Q: The target is L-rhamnose mutarotase from Phaeobacter sp. HF9A.

Target sequence: MIQRVGRVIGIKPEGIARYKELHSKPWPEIIERLKERNIQNFSIFLREPENLLFSYWEYTGSDYEADFARNSEDQQSKEWWNITSSLQSPLDSKAKDDWWSPMEQVFFQE

Starting minibinder: SEPLSEEDRAFLEELEERIEELEADPEVTLDDAYKVMEDLLDLMAANPDATPEDRARMEALLARINELMFELAVKHGILII

A: The structures and binding effects here, however plausible, are computed rather than measured.

Q: Could mutating the binder's methionine 37 to threonine and glutamate 38 to aspartate weaken the interaction?

A: Unlikely; it is predicted to stay similar, so the starting design stands. Met37 only grazes the target's Ser85 and Ser86, leaving little to lose, and the shorter Asp38 keeps the salt bridge to the target's Lys12.

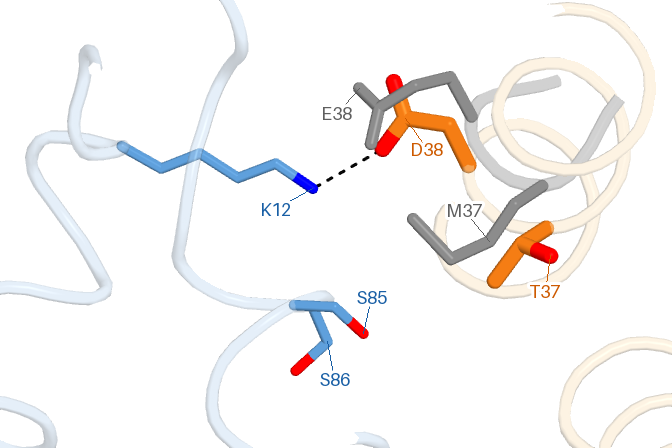
Binder mutations Met37 to threonine and Glu38 to aspartate by target Lys12, Ser85 and Ser86, with old side chains gray, new ones orange and target residues blue. The close-ups each come from a single predicted structure, whose polar contacts are dashed; the text follows the consensus of the predictions, so the two can differ.

Q: Could aspartate 31 to asparagine with leucine 79 to methionine give a tighter hold?

A: No, the predicted hold is similar, and neither is kept. Asn31 trades a salt bridge with the target's Lys94 for a hydrogen bond. Met79, also hydrophobic, rests against the target's Ile39, Phe42, Trp57 and Phe68, as leucine does.

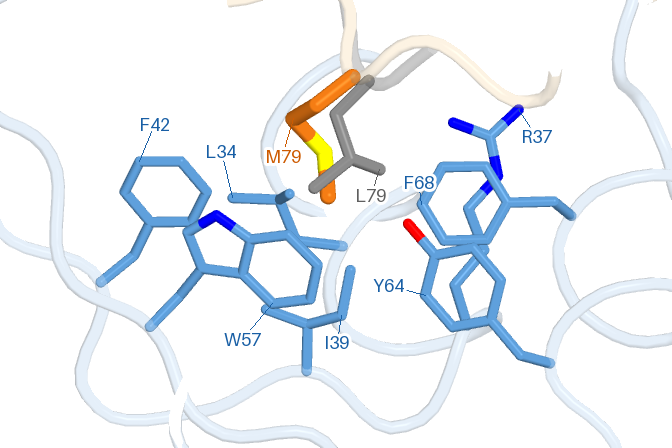
Leu79 to methionine, near target Ile39, Phe42, Trp57 and Phe68.

Q: True or false: methionine 37 to glutamine with isoleucine 81 to phenylalanine would cost some binding.

A: False; it gains predicted binding and becomes the best design so far. Gln37, in the second helix, hydrogen-bonds to the target's Ser85. At the binder's tip, Phe81 retains contact with the target's Phe42 and Ile44 and also reaches Ile30, Leu34 and Trp80, plausibly filling that hydrophobic pocket better. Either mutation could be responsible.

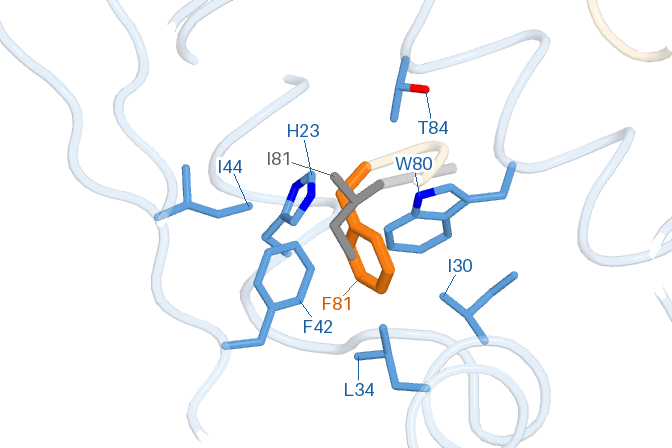
Ile81 to phenylalanine, among target Ile30, Leu34, Phe42, Ile44 and Trp80.

Q: Could glutamine 37 to leucine with phenylalanine 81 to tyrosine weaken the interaction?

A: Yes, predicted binding weakens, so both are dropped. Leucine cannot make the hydrogen bond to the target's Ser85. Tyr81 gains one to the target's Ile30 backbone but loses contact with Ile44.

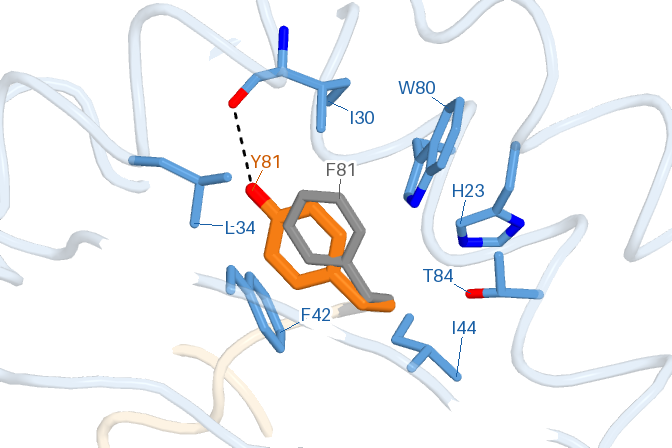
Phe81 to tyrosine, among target Ile30, Leu34, Phe42 and Ile44.

Q: Could tyrosine 34 to leucine with valine 74 to tyrosine tighten the hold?

A: No, the modelled hold is far looser. Leu34 still meets the target's Trp99 but loses Pro90. The bulky Tyr74 leaves the target's Ser72 for Arg37 and Ala69 to Asn71. The binder's Gln37 also loses its hydrogen bond, suggesting a wider disturbance.

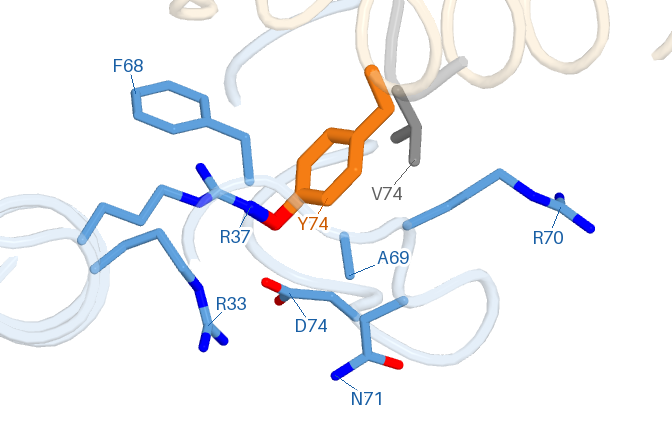
Val74 to tyrosine, near target Arg37, Ala69, Arg70 and Asn71.

Q: True or false: leucine 79 to glutamine would cost some binding.

A: False; predicted binding is retained, though the mutation is not adopted. Gln79 gives up the target's Leu34, Ile39 and Phe68, keeps Phe42 and Trp57, and hydrogen-bonds to Tyr64, which may offset the lost packing.

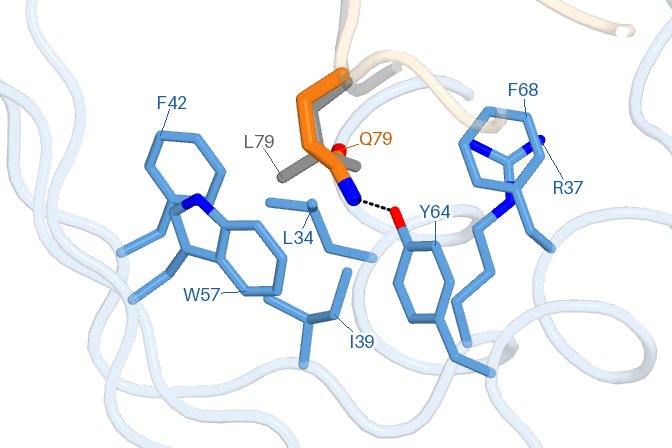
Leu79 to glutamine, near target Phe42, Trp57 and Tyr64.

Q: Could glutamine 37 to arginine with phenylalanine 81 to histidine weaken the interaction?

A: Unlikely; it should stay similar in the model, leaving the best design so far unchanged. Arg37 still hydrogen-bonds to the target's Ser85 and adds its backbone. His81 covers less of the pocket but hydrogen-bonds to the target's His23, a possible compensation.

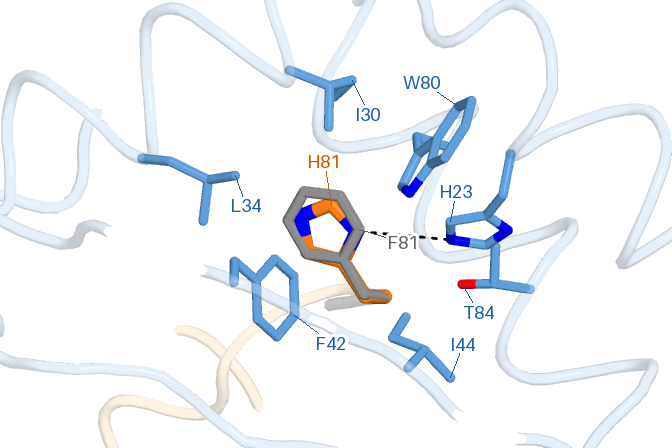
Phe81 to histidine, near target His23, Leu34 and Phe42.

Q: Could glutamate 21 to alanine tighten the hold?

A: No, the predicted hold is similar, and glutamate stays. Neither side chain at this first-helix position makes lasting contact with the target.

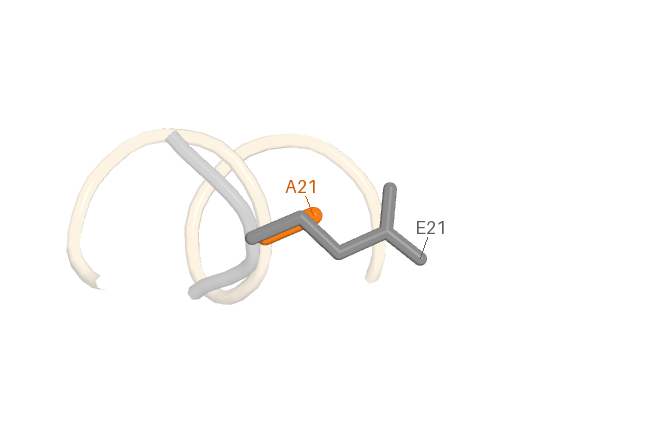
Glu21 to alanine, with no target residue close enough to draw.

Q: True or false: threonine 29 to lysine would cost some binding.

A: False; computed binding is retained, and threonine stays. In this loop, Lys29 turns a simple contact with the target's Asp97 into a salt bridge, but the binder's Leu30 loses its backbone hydrogen bond to that aspartate. The two may cancel.

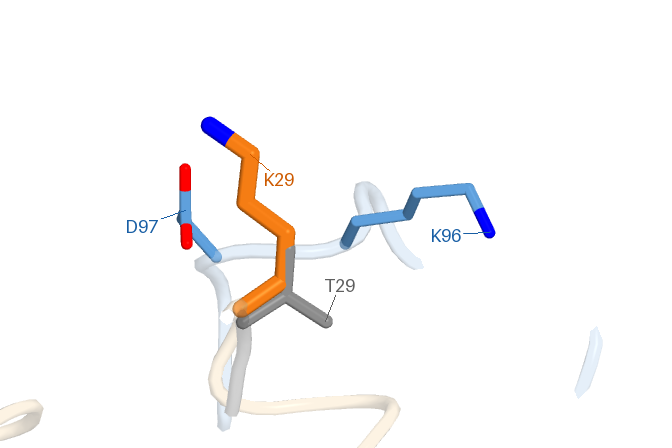
Thr29 to lysine, beside target Lys96 and Asp97.

Q: Could isoleucine 80 to phenylalanine weaken the interaction?

A: Yes, it is predicted to. Ile80, in the binder's tail, nestles against the target's Ser77, Trp80 and Trp81. Phenylalanine keeps the backbone hydrogen bond to Trp80 but no longer packs against it, so a flat ring seems a poorer fit than a branched chain.

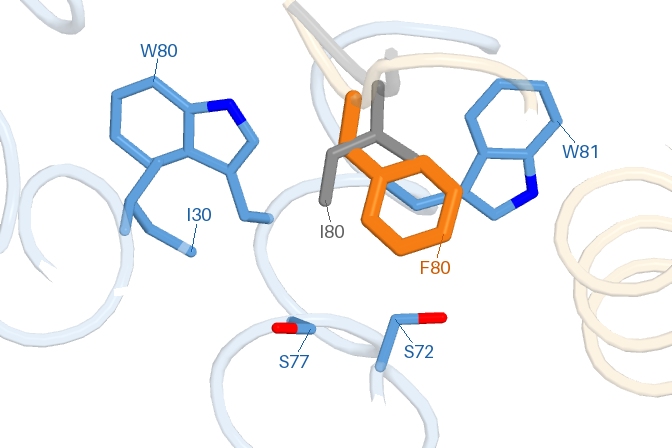
Ile80 to phenylalanine, beside target Ser77, Trp80 and Trp81.

Q: Could asparagine 66 to glutamate with phenylalanine 81 to tyrosine tighten the hold?

A: No, the predicted hold loosens. Glu66 touches the target's Asn82 as before, while Tyr81 again swaps the target's Ile44 for a hydrogen bond to the Ile30 backbone. Both Tyr81 variants fare worse, hinting that its hydroxyl fits poorly, though neither isolates it.

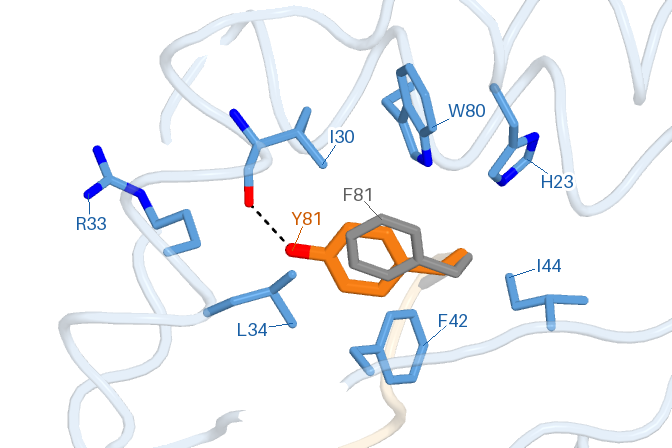
Phe81 to tyrosine, near target Ile30, Ile44 and Trp80.

Q: True or false: phenylalanine 70 to valine with leucine 79 to tyrosine would cost some binding.

A: True, much predicted binding is lost. In the third helix, the small Val70 keeps the target's Lys78 and Trp81 but cannot also span Glu73 and Ser77. Tyr79 retains only the target's Trp57 from leucine's hydrophobic cluster. Both losses could contribute.

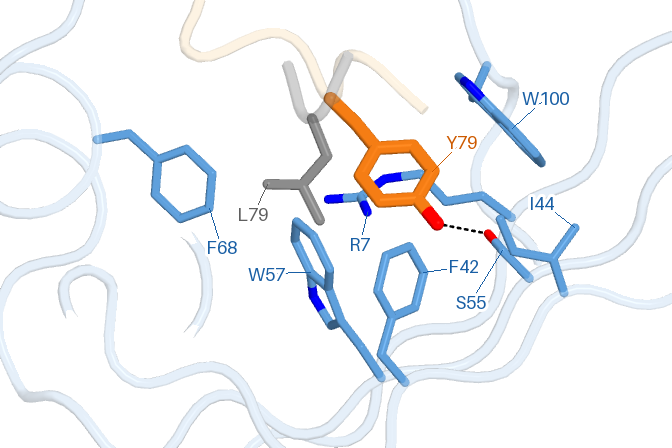
Leu79 to tyrosine, near target Phe42, Trp57 and Phe68.

Q: Could glutamine 37 to asparagine weaken the interaction?

A: Yes, the model expects so. Asparagine offers the same amide on a chain one carbon shorter, apparently too short to reach the target's Ser85. The binder's Leu41 also loses touch with the target's Ser86.

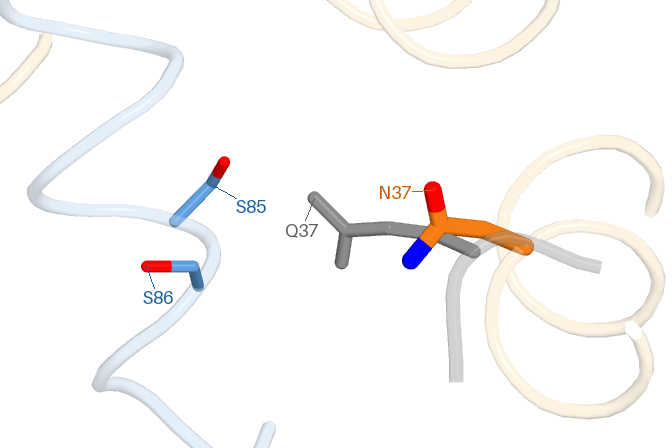
Gln37 to asparagine, near target Ser85 and Ser86.

Q: Could valine 28 to arginine tighten the hold?

A: Yes, the predicted hold is tighter, making this the best design so far. Its own contacts do not explain why: Val28 just brushes the target's Asp97, and Arg28 has no stable partner. The effect may be indirect, as the binder's Asp31 gains a backbone hydrogen bond to that aspartate and its Ile78 reaches the target's Trp81.

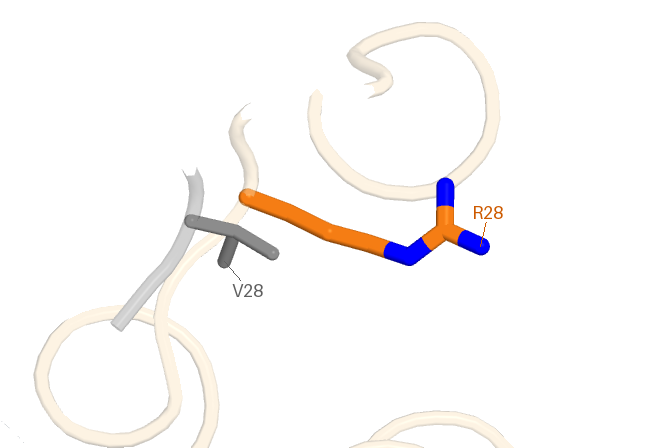
Val28 to arginine, with no target residue close enough to draw.

Q: True or false: asparagine 66 to aspartate with isoleucine 78 to phenylalanine would cost some binding.

A: True, the predicted loss is large. Asp66 still touches the target's Asn82. Ile78 contacts both Trp81 and Trp99 of the target, whereas Phe78 meets only Trp99, and the binder's backbone hydrogen bonds to the target's Asp97 vanish. The ring may be too bulky, though the added charge could also matter.

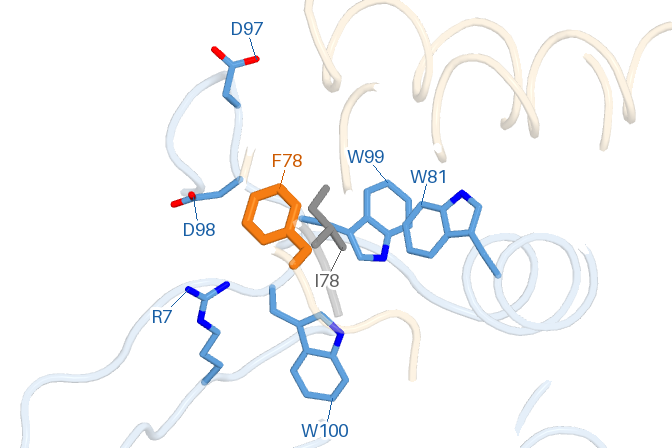
Ile78 to phenylalanine, near target Trp81, Asp97 and Trp99.

Q: Could aspartate 31 to asparagine with tyrosine 34 to threonine weaken the interaction?

A: Yes, the prediction is weaker binding. Asn31 loses the salt bridge to the target's Lys94 and moves from Asp97 to Lys96. Thr34 still touches the target's Pro90 and Trp99, but offers less surface. Asn31 was tolerated earlier, which casts suspicion on threonine, although the background differs.

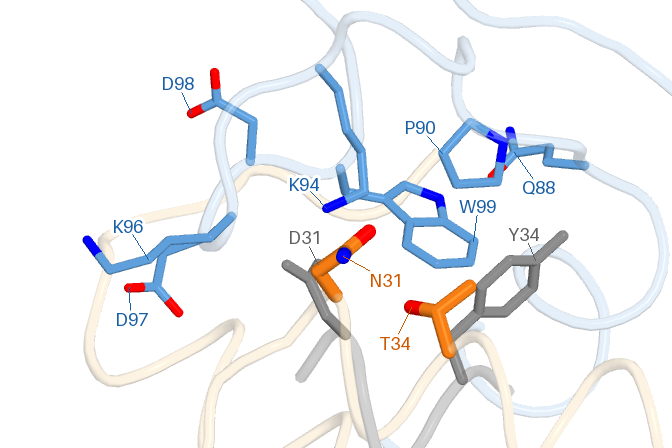
Asp31 to asparagine and Tyr34 to threonine, near target Pro90, Lys94, Asp97 and Trp99.

Q: Could isoleucine 78 to valine with leucine 79 to glutamine tighten the hold?

A: Yes, the modelled hold tightens, and this becomes the best design so far. Val78 keeps the target's Trp81 and Trp99. Gln79 leaves the target's Phe68, stays against Phe42 and Trp57, and hydrogen-bonds to Arg7, Ser55 and, through its backbone, Trp100. Gln79 alone made little difference earlier, so the smaller Val78 or the intervening Arg28 may help it find these partners.

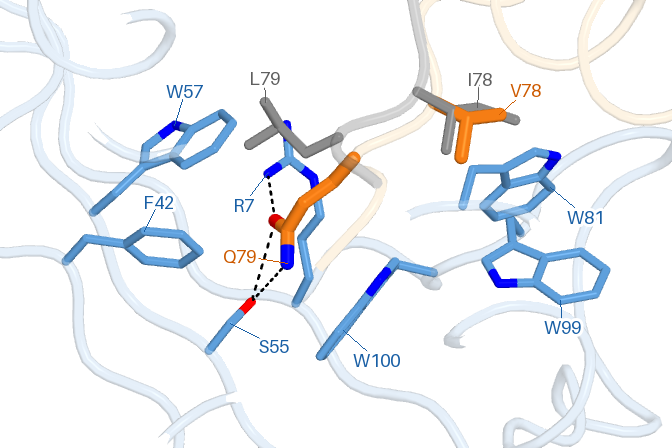
Ile78 to valine and Leu79 to glutamine, near target Arg7, Ser55, Trp81 and Trp99.

Q: True or false: threonine 29 to valine with glutamine 37 to leucine would cost some binding.

A: True, predicted binding falls sharply. Val29 sits closer against the target's Lys96 and Asp97, but the binder's Asp31 loses its hydrogen bonds to Asp97. Leu37 again forfeits the bond to the target's Ser85. The lost polar contacts may outweigh the added packing.

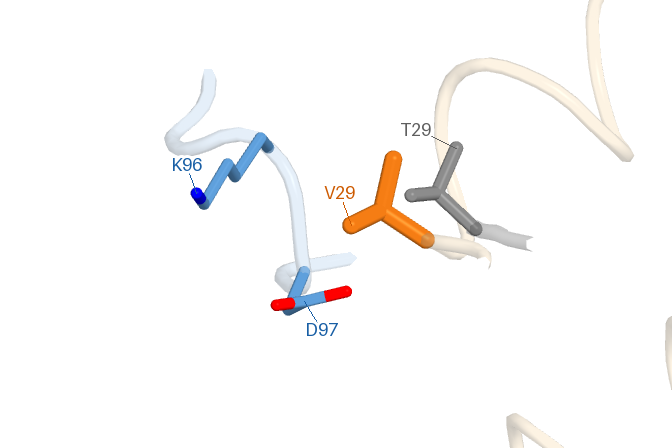
Thr29 to valine, beside target Lys96 and Asp97.

Q: Could isoleucine 80 to tyrosine weaken the interaction?

A: Yes, it likely does in the model. Tyr80 adds a hydrogen bond to the target's Ser72 backbone but, like phenylalanine, stops packing against Trp80. The neighbouring Gln79 also loses its bond to the target's Ser55.

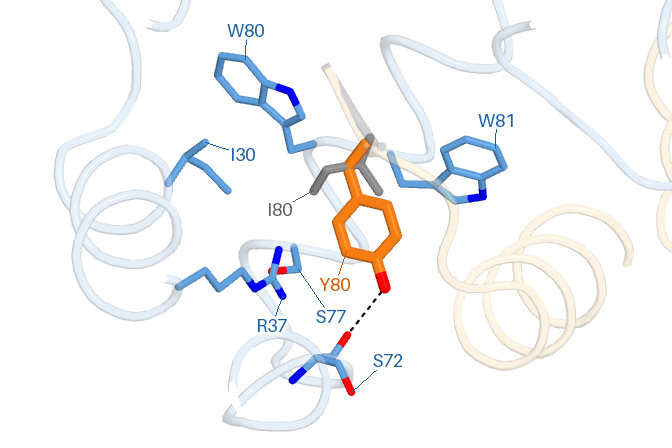
Ile80 to tyrosine, near target Ser72, Ser77, Trp80 and Trp81.

Q: Which design is best overall?

A: The one carrying Arg28, Gln37, Val78, Gln79 and Phe81. It is predicted to bind far better than the start, with a confidently modelled interface.

Final sequence: SEPLSEEDRAFLEELEERIEELEADPERTLDDAYKVQEDLLDLMAANPDATPEDRARMEALLARINELMFELAVKHGVQIF

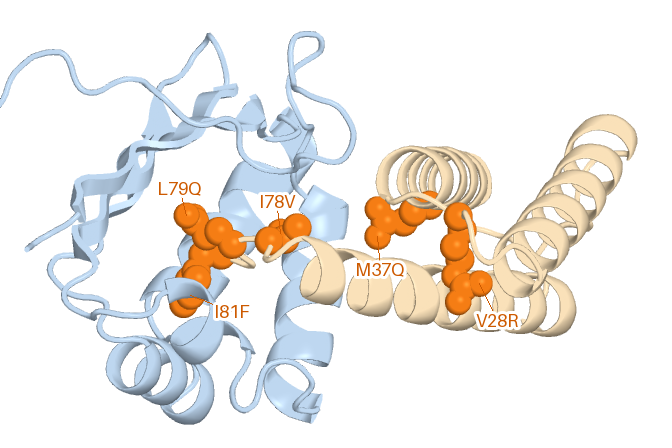
The final complex, with the target pale blue, the binder pale orange and side chains differing from the start as orange spheres.

Q: What does this target want from a binder?

A: The predictions favor a closely fitted tail: a compact branched residue at 78 against the target's Trp81 and Trp99, glutamine at 79 toward Arg7 and Ser55, isoleucine at 80 against Trp80, and phenylalanine at 81 in the hydrophobic pocket.

Along the binder's helices, they favor a long polar side chain at 37 to reach the target's Ser85, and keeping Tyr34 and Phe70 for broad packing. Asp31 pairs with the target's Lys94, and Arg28 seems to help indirectly.

They argue against rings at binder position 80 and asparagine at 37. With less certainty, since these come only in pairs, they also disfavor leucine at 37, smaller residues at 34 and 70, phenylalanine at 78, and tyrosine at 74, 79 or 81.